Design review of a nanobody against a Hahellaceae ATP-dependent zinc protease

The starting design was a nanobody that sat with all three CDR loops against an ATP-dependent zinc protease from Hahellaceae, possibly represented by a single domain.

Target sequence: MKGLVGWREWVGLPDLGIRYLKAKIDTGAKTCSLHAMHIKIVEQDGMRYARFHTSPVQGRSHALVLCQAPLVDVRDVTNSGGQTETRYVIHTHMRFRDHSFDCEMTLTERGDMAFQMLVGRNALRNRFIVDSGGSFLQGKPPQIIPVPKSARKPAKPKTVRKTVPKQADSD

Starting nanobody: EVQLVESGGGLVQAGGSLGLSCSASGLTFSLYAMGWYRQAPGKQREFVARIYRDGGAEYADTVKGRFTISRDNAKNTVYLQMNSLKPEDTAVYYCSSSYGGTVQYWGQGTLVTVSS

In silico complex, binder last:
């Protein structure tokens, strides 16, 4: 069932440590984008990640969030003026009220946008219908059921011999 | 080298409780979602629980209300408290770390046996 979004919404990015941020819904964009600073490529055990900072709240906040996500693609793109810039594409989880899903997102270093995030057609297709006159129609994304810190002390019986698990994952 | 090491498995009677923990090394723990999967004999490995960086948690329908996942970033440790255990909960439990819904690293597993 398709949900309804306005021209702007609150979006959760829980794998980036962002409970929600304000995003513009942009049907003219193929791919979602997020403003990012200090982008570095990190390699660990043969896998590549983008490590970067973002500010989920626009304005004078000093609350930068350190993020890391699997790096899907890195390419240089030359614009019509002959300037080349590096495009980083990450894979991360996105959360709205009506839908929660994994999606690709381009990191952009331009810091003068009115929105830190744009939601493109790769996120919207088959999930949402856009009401261009509406705002925040999804409300704030639901938090996955929180676990109070006081509940973190489990009983600790003996362990049995270790086994090596088969690789794989599917949600 | 990333290592996820589970502990706390063992034998418990139905209706009882058991806590698992998983210590992580070789990664920046606070940047990962952490989770638990399980595999019973003759069955496919199945999702149990996940805790995200923002403290939100997600559970399989079969364990909701009985299991609680938590994390302590200062100790690089994720926990699974299992209450009201049933024989159907018998499995090898695996710790996991993930980005974007994809498990990047697995632990070696700890056996939980629930007797009737």
């Amino acid at each position: 069932m398709k949900g309804l979004v306005g021209w702007r919404e609150w979006v959760g990015l829980p794998d980036l440590g962002i409970r929600y941020l304000k995003a513009k819904i942009d049907t003219g964009a193929k791919t979602c984008s997020l403003h990012a600073m200090h982008i570095k490529i990190v390699e660990q055990d043969g896998m590549r990640y983008a490590r970067f900072h973002t500010s989920p709240v626009q304005g004078r906040s000093h609350a930068l969030v350190l993020c890391q996500a699997p790096l899907v693609d890195v390419r240089d793109v030359t614009n019509s003026g002959g300037q080349t810039e590096t495009r980083y594409v990450i894979h991360t989880h996105m959360r709205f009220r009506d839908h929660s899903f994994d999606c690709e997102m381009t990191l952009t270093e331009r810091g003068d946008m009115a929105f830190q995030m744009l939601v493109g057609r790769n996120a919207l297709r088959n999930r949402f219908i856009v009401d261009s006159g509406g705002s925040f129609l999804q409300g704030k994304p639901p938090q996955i059921i929180p676990v109070p810190k006081s509940a973190r002390k489990p009983a600790k019986p003996k362990t049995v011999r270790k086994t090596v698990p088969k690789q794989a994952d599917s949600d | 080298e990333v290592q996820l090491v589970e502990s706390g498995g063992g034998l418990v009677q139905a209706g009882g409780s058991l806590g698992l923990s998983c210590s992580a090394s070789g990664l920046t723990f606070s940047l990962y979602a952490m989770g638990w999967y399980r595999q019973a004999p003759g069955k496919q490995r199945e999702f149990v629980a996940r805790i995200y960086r923002d403290g939100g948690a997600e559970y399989a329908d079969t364990v909701k209300g009985r299991f609680t996942i938590s994390r302590d970033n200062a100790k690089n440790t994720v926990y699974l408290q299992m209450n009201s255990l049933k024989p159907e909960d018998t499995a090898v439990y695996y710790c996991s770390s993930s980005y974007g819904g994809t498990v990047q690293y697995w632990g070696q597993g700890t056996l939980v046996t629930v007797s009737s």

Numbering is sequential along each chain, not an antibody scheme. In CDR1, Gly26 hydrogen-bonded through its backbone to target Gln44, and Leu31 lay against target Leu66 and Gln68. CDR2 covered the target's helical Pro14–Leu16 segment. CDR3 reached from target Asp15 across the strand residues Tyr49, Gln68 and Pro70 to the loop residue Asp45.

Structures and outcomes alike were computed, and none came from an assay. Each variant was made from, and compared with, the best design so far, called the incumbent.

1. The sequence containing L27V was predicted to bind much more loosely. Leu27 in CDR1 had only grazed target Gln44, and the variant could not be placed reliably. So slight a contact does not explain the loss, though β-branched valine may have altered the loop's shape.

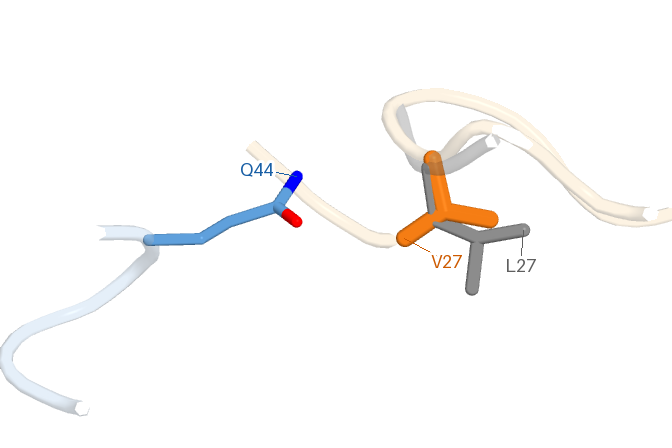
L27V near target Gln44, overlaid on the incumbent's pose, with the old side chain gray, the new one orange and target residues blue. In every panel, a dashed line is a polar contact in that particular model; the discussion ignores those that don't recur across predictions.

2. The predicted effect of G26Y was much weaker binding. Gly26 in CDR1 had made the backbone hydrogen bond to target Gln44, and with tyrosine no dependable pose emerged. The loop may need a backbone conformation that glycine adopts more easily.

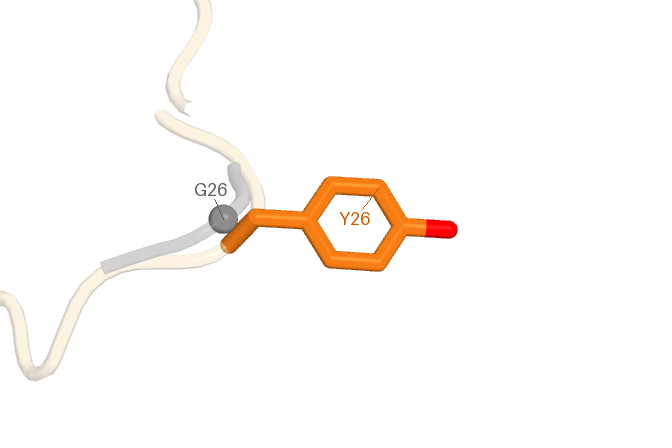
G26Y overlaid on the incumbent's pose, with no target residue near enough to draw.

3. Y99H on the binder sent predicted binding sharply up. Like the tyrosine, this CDR3 histidine rested against target Tyr49, Gln68 and Pro70 and hydrogen-bonded to Gln68, so the contacts alone do not explain the gain. The pose shifted, suggesting that the smaller polar ring let the loop settle better. This variant became the incumbent.

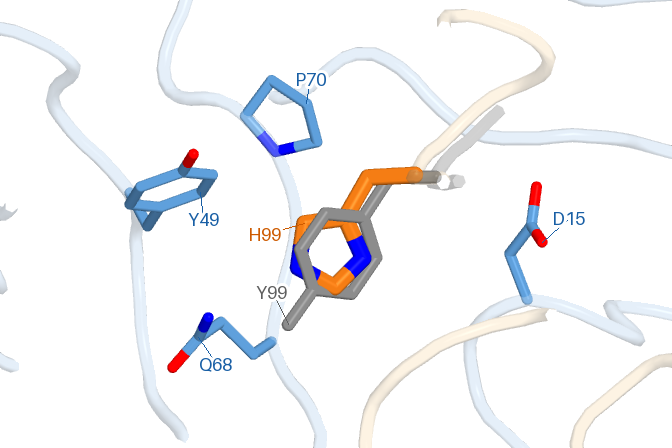
Y99H among target Asp15, Tyr49, Gln68 and Pro70.

4. For predicted binding, G100A was roughly neutral. Ala100 in CDR3 kept the backbone hydrogen bond to target Asp15 and added contact with target His91 and Thr92. However, the pose moved and binder Glu58 left target Ile144, perhaps offsetting any benefit. The substitution was not kept.

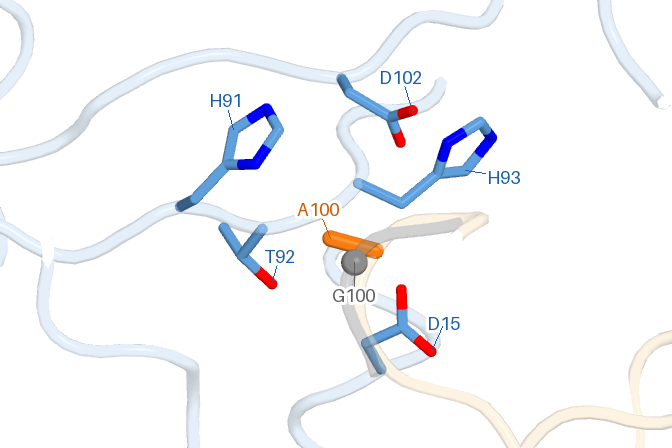
G100A beside target Asp15, His91, Thr92 and Asp102, with the old binder overlaid on the new pose.

5. Under the R53V, G56S and Q104Y variant, the modelled interaction was favoured. In CDR2, Arg53 had hydrogen-bonded to the backbone of target Leu16 and Leu66. Val53 instead lay against target Asp15 and Gly17 and, like binder Asp54, formed a backbone-to-backbone bond with target Pro14. Gly56 had only brushed target Ile144, whereas Ser56 hydrogen-bonded to target Arg95 and touched Gln143. In CDR3, position 104 traded a hydrogen bond to target Tyr49 for ring contact with the nonpolar Met47 and Pro70.

The pose shifted, bringing binder Leu31 against target Arg51 but costing the Glu58 contact with target Ile144 and the His99 bond to target Gln68. Closer backbone pairing and better nonpolar contact may both have helped, but no substitution was isolated. All three were carried forward.

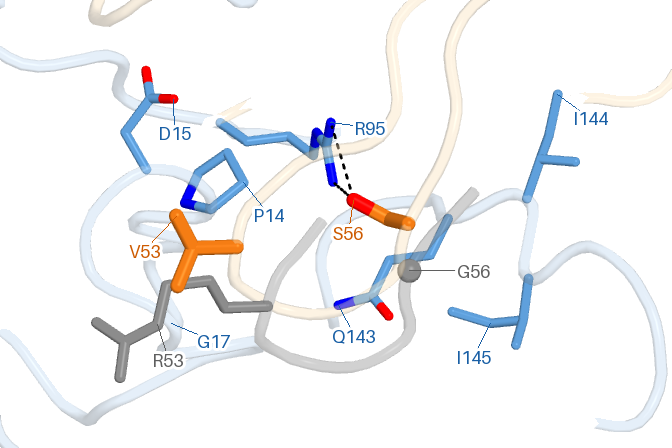
R53V and G56S with target Pro14, Asp15, Gly17, Arg95 and Gln143.

6. The sequence containing T28E, Y32E, Y52D and H99T was predicted to bind far more loosely, and its placement was uncertain. Thr28 had been marginal, but Tyr32 had hydrogen-bonded to target Gln68, and Tyr52 had covered target Pro14, Asp15 and His93. His99 had by then come to hydrogen-bond with target Thr92 and the His91 backbone. Losing these rings while adding negative charge near target Asp15 was a plausible cause.

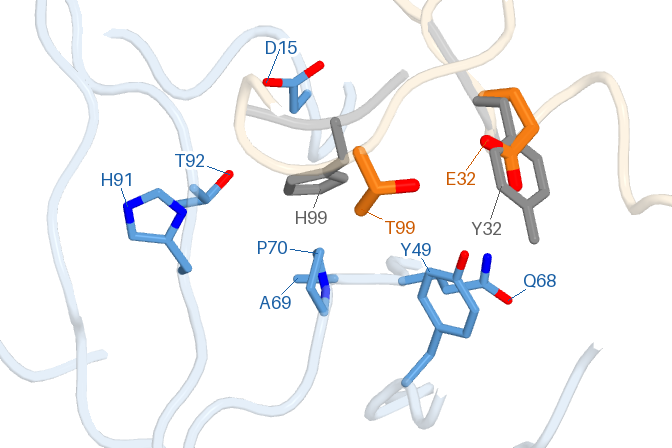
H99T and Y32E overlaid on the incumbent's pose near target Asp15, Gln68, His91 and Thr92.

7. The computed effect of H99Y, G100A and Y104F was much weaker binding. No reliable pose was found for this altered CDR3. Ala100 had been tolerated earlier, and phenylalanine retained a ring to face target Met47 and Pro70. Suspicion therefore fell mainly on reversing the helpful substitution at 99, since tyrosine may not fit where histidine bonded to target His91 and Thr92.

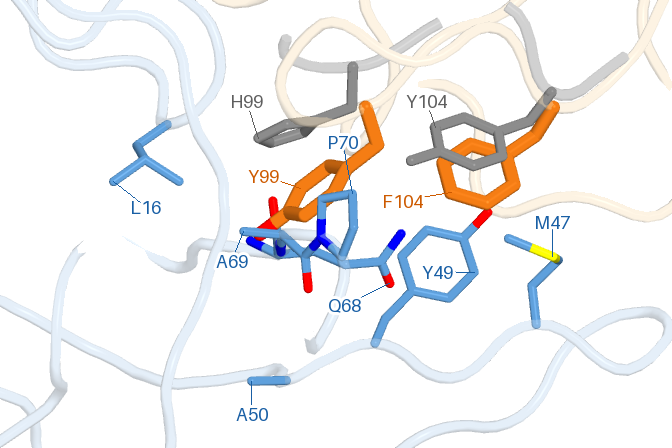
H99Y and Y104F overlaid on the incumbent's pose near target Met47, Tyr49, Gln68 and Pro70.

8. T28P, S30G, A33S and G100A on the binder moved predicted binding up. In CDR1, positions 28 and 30 made little or no target contact before or after. Ala33 had only skimmed target Asp15, whereas Ser33 hydrogen-bonded to it, a hydroxyl being a natural partner for a carboxylate. Ala100 kept its backbone bond to Asp15 and nestled against target His91, Thr92 and Asp102. As the pose adjusted, binder Leu31 also reached target Cys67. The serine bond was an appealing explanation, but it was not tested alone. This variant became the incumbent.

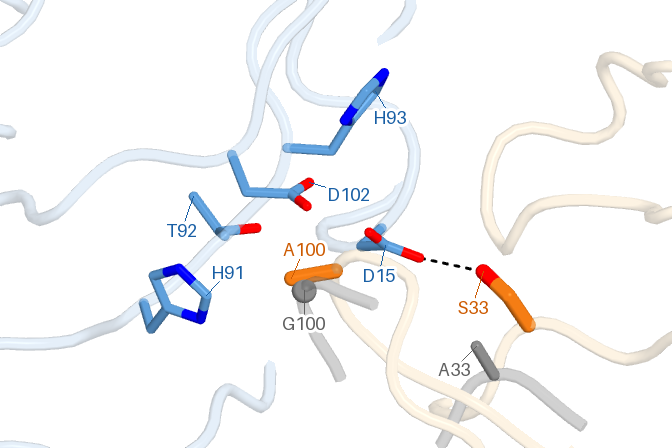
G100A and A33S with target Asp15, His91, Thr92 and Asp102.

9. For modelled binding, G55A was about neutral. This CDR2 position remained at the fringe of target Ile144–Pro146, and the alanine also brushed target Arg19. The pose shifted and binder Ser56 lost contact with target Gln143. The methyl apparently found little to grip, and the incumbent stood.

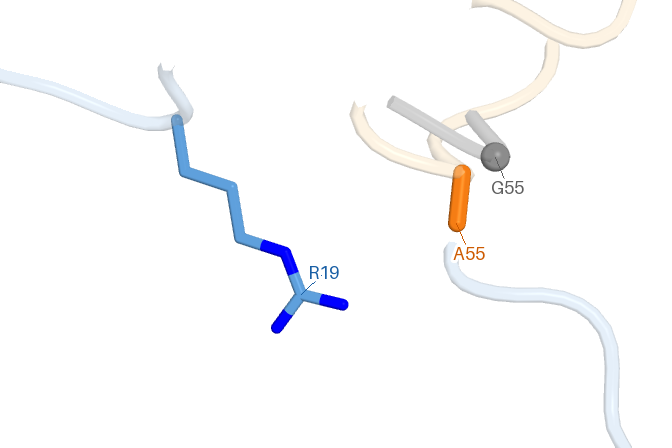
G55A beside target Arg19.

10. Under the H99K, A100N, Y104I and Y105D variant, the predicted interaction was strongly disfavoured. Lys99 kept contact with target Pro70 and the Gln68 backbone but lost histidine's bonds to His91 and Thr92, although Asn100 gained one to His91. Ile104 gave up the ring's contact with target Met47 and Pro70. Tyr105 had hydrogen-bonded to target Asp45, whereas Asp105 set a like charge beside it. In the shifted pose, binder Leu31 also left target Arg51 and Cys67. Repulsion and lost packing probably both contributed.

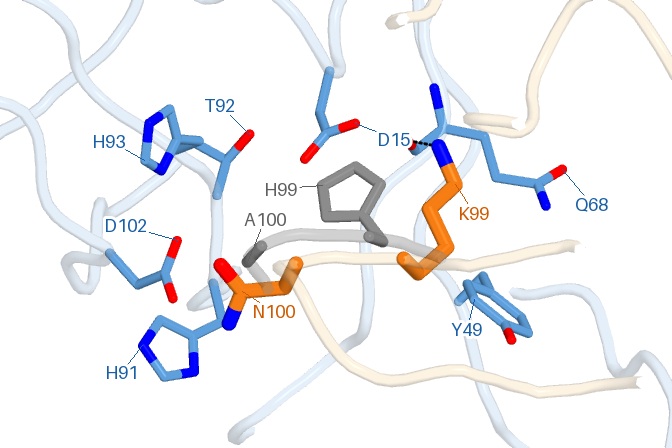
A100N and H99K with target Asp15, Tyr49, Gln68, His91 and Thr92.

11. The sequence containing Y32L, V53K, H99F and A100R was predicted to bind much more loosely and could not be positioned with confidence. Tyr32 had become peripheral, but Val53 and Ala100 had fitted closely around target Asp15, where long cationic chains may have lacked room in this pose. Phenylalanine also could not reproduce the side-chain hydrogen bonding of His99.

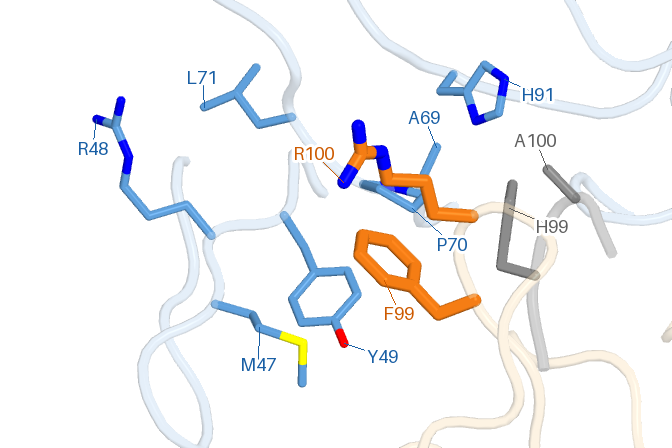
H99F and A100R overlaid on the incumbent's pose near target Tyr49, Ala69, Pro70 and His91.

12. The predicted effect of L31W, S33D, G55M and Y105I was far weaker binding. No trustworthy pose emerged, so the reasons are inferred. Tryptophan may have crowded the place Leu31 filled against target Arg51 and Leu66–Gln68. Asp33 replaced a hydrogen-bond donor to target Asp15 with a like charge, and Ile105 lacked a hydroxyl for target Asp45. Position 55 had offered little contact to lose.

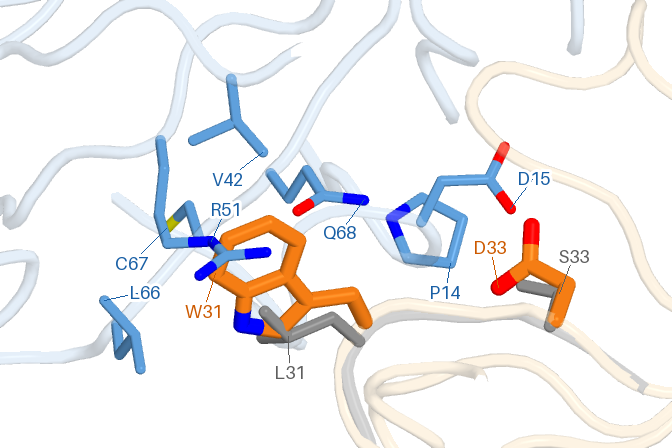
L31W and S33D overlaid on the incumbent's pose near target Asp15, Arg51, Leu66 and Gln68.

13. L27V, S56N, S98A and Y104W on the binder sent predicted binding steeply down, with no settled pose. L27V had been damaging alone and may have sufficed here. The other substitutions altered Ser56, which had bonded to target Arg95, Ser98 at the edge of target Asp15, and the ring against target Met47 and Pro70. They could not be judged separately.

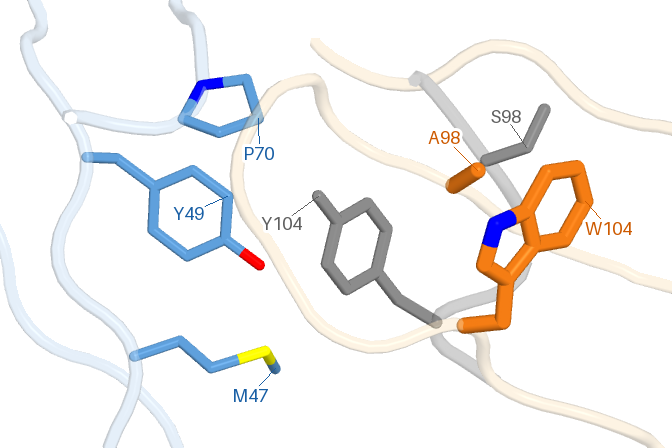
Y104W and S98A overlaid on the incumbent's pose near target Met47, Tyr49 and Pro70.

14. For predicted binding, P28W, Y52S, D54I and Y104I were highly detrimental, leaving the pose unresolved. Pro28 had been peripheral, but Tyr52 had spanned target Pro14, Asp15, His93 and Arg95, more than serine could cover. Asp54 had lain along target Gly17–Arg19 with backbone bonds to Pro14 and Arg19, an arrangement isoleucine may have disturbed. The ring facing target Met47 and Pro70 was also removed.

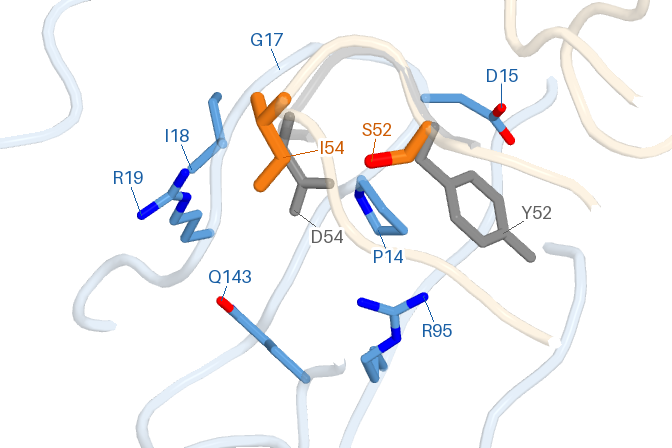
D54I and Y52S overlaid on the incumbent's pose near target Pro14, Asp15, Arg19 and Arg95.

15. Under the S56E, E58H, S98K and H99S variant, the computed interaction was heavily disfavoured, and no reliable placement was found. Glu58 and Ser98 had touched the target only lightly. Glu56 might have paired with target Arg95, but any such benefit did not rescue the set. Serine was probably too short to bridge target Gln68, His91 and Thr92 as His99 had.

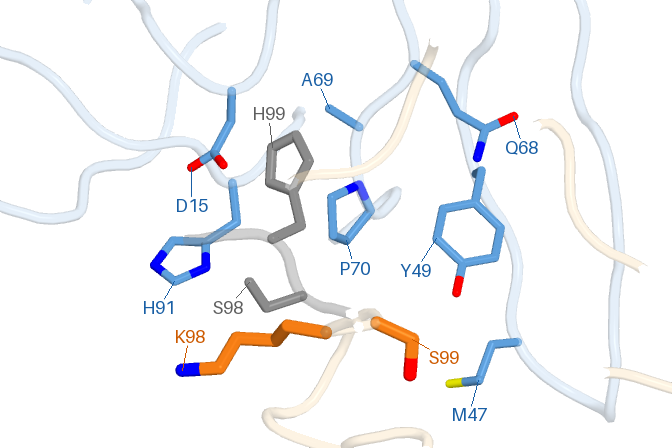
H99S and S98K overlaid on the incumbent's pose near target Asp15, Gln68, Pro70 and His91.

The best design was variant 8, carrying T28P, S30G, A33S, R53V, G56S, Y99H, G100A and Q104Y. It was predicted to bind far better than the start, with a confidently modelled interface.

Final nanobody: EVQLVESGGGLVQAGGSLGLSCSASGLPFGLYSMGWYRQAPGKQREFVARIYVDGSAEYADTVKGRFTISRDNAKNTVYLQMNSLKPEDTAVYYCSSSHAGTVYYWGQGTLVTVSS

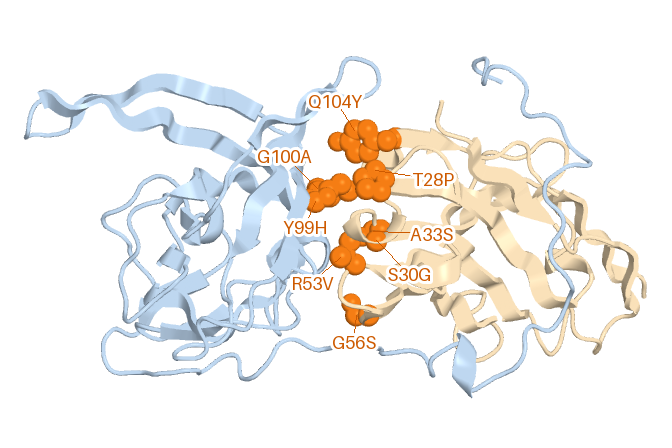
The final complex, with the target pale blue, the binder pale orange and side chains that differ from the start as orange spheres.

The predictions favoured a binder centred on target Asp15 and the neighbouring strands. The clearest preference was histidine at binder position 99, a compact polar ring bonding to target Gln68, His91 and Thr92. Other preferences came from combined substitutions and are less certain. Around target Asp15 they were a small donor at 33, an aromatic ring at 52, and compact side chains at 53 and 100, with Asp54 pairing its backbone to the target. Further out, they were Leu31 against target Leu66–Gln68, Ser56 toward Arg95, Tyr104 over Met47 and Pro70, and Tyr105 at Asp45. The predictions argued for leaving binder Gly26 and Leu27 alone, and against placing acids beside target Asp15 or Asp45, adding bulk at close-fitting positions, or removing the interface rings.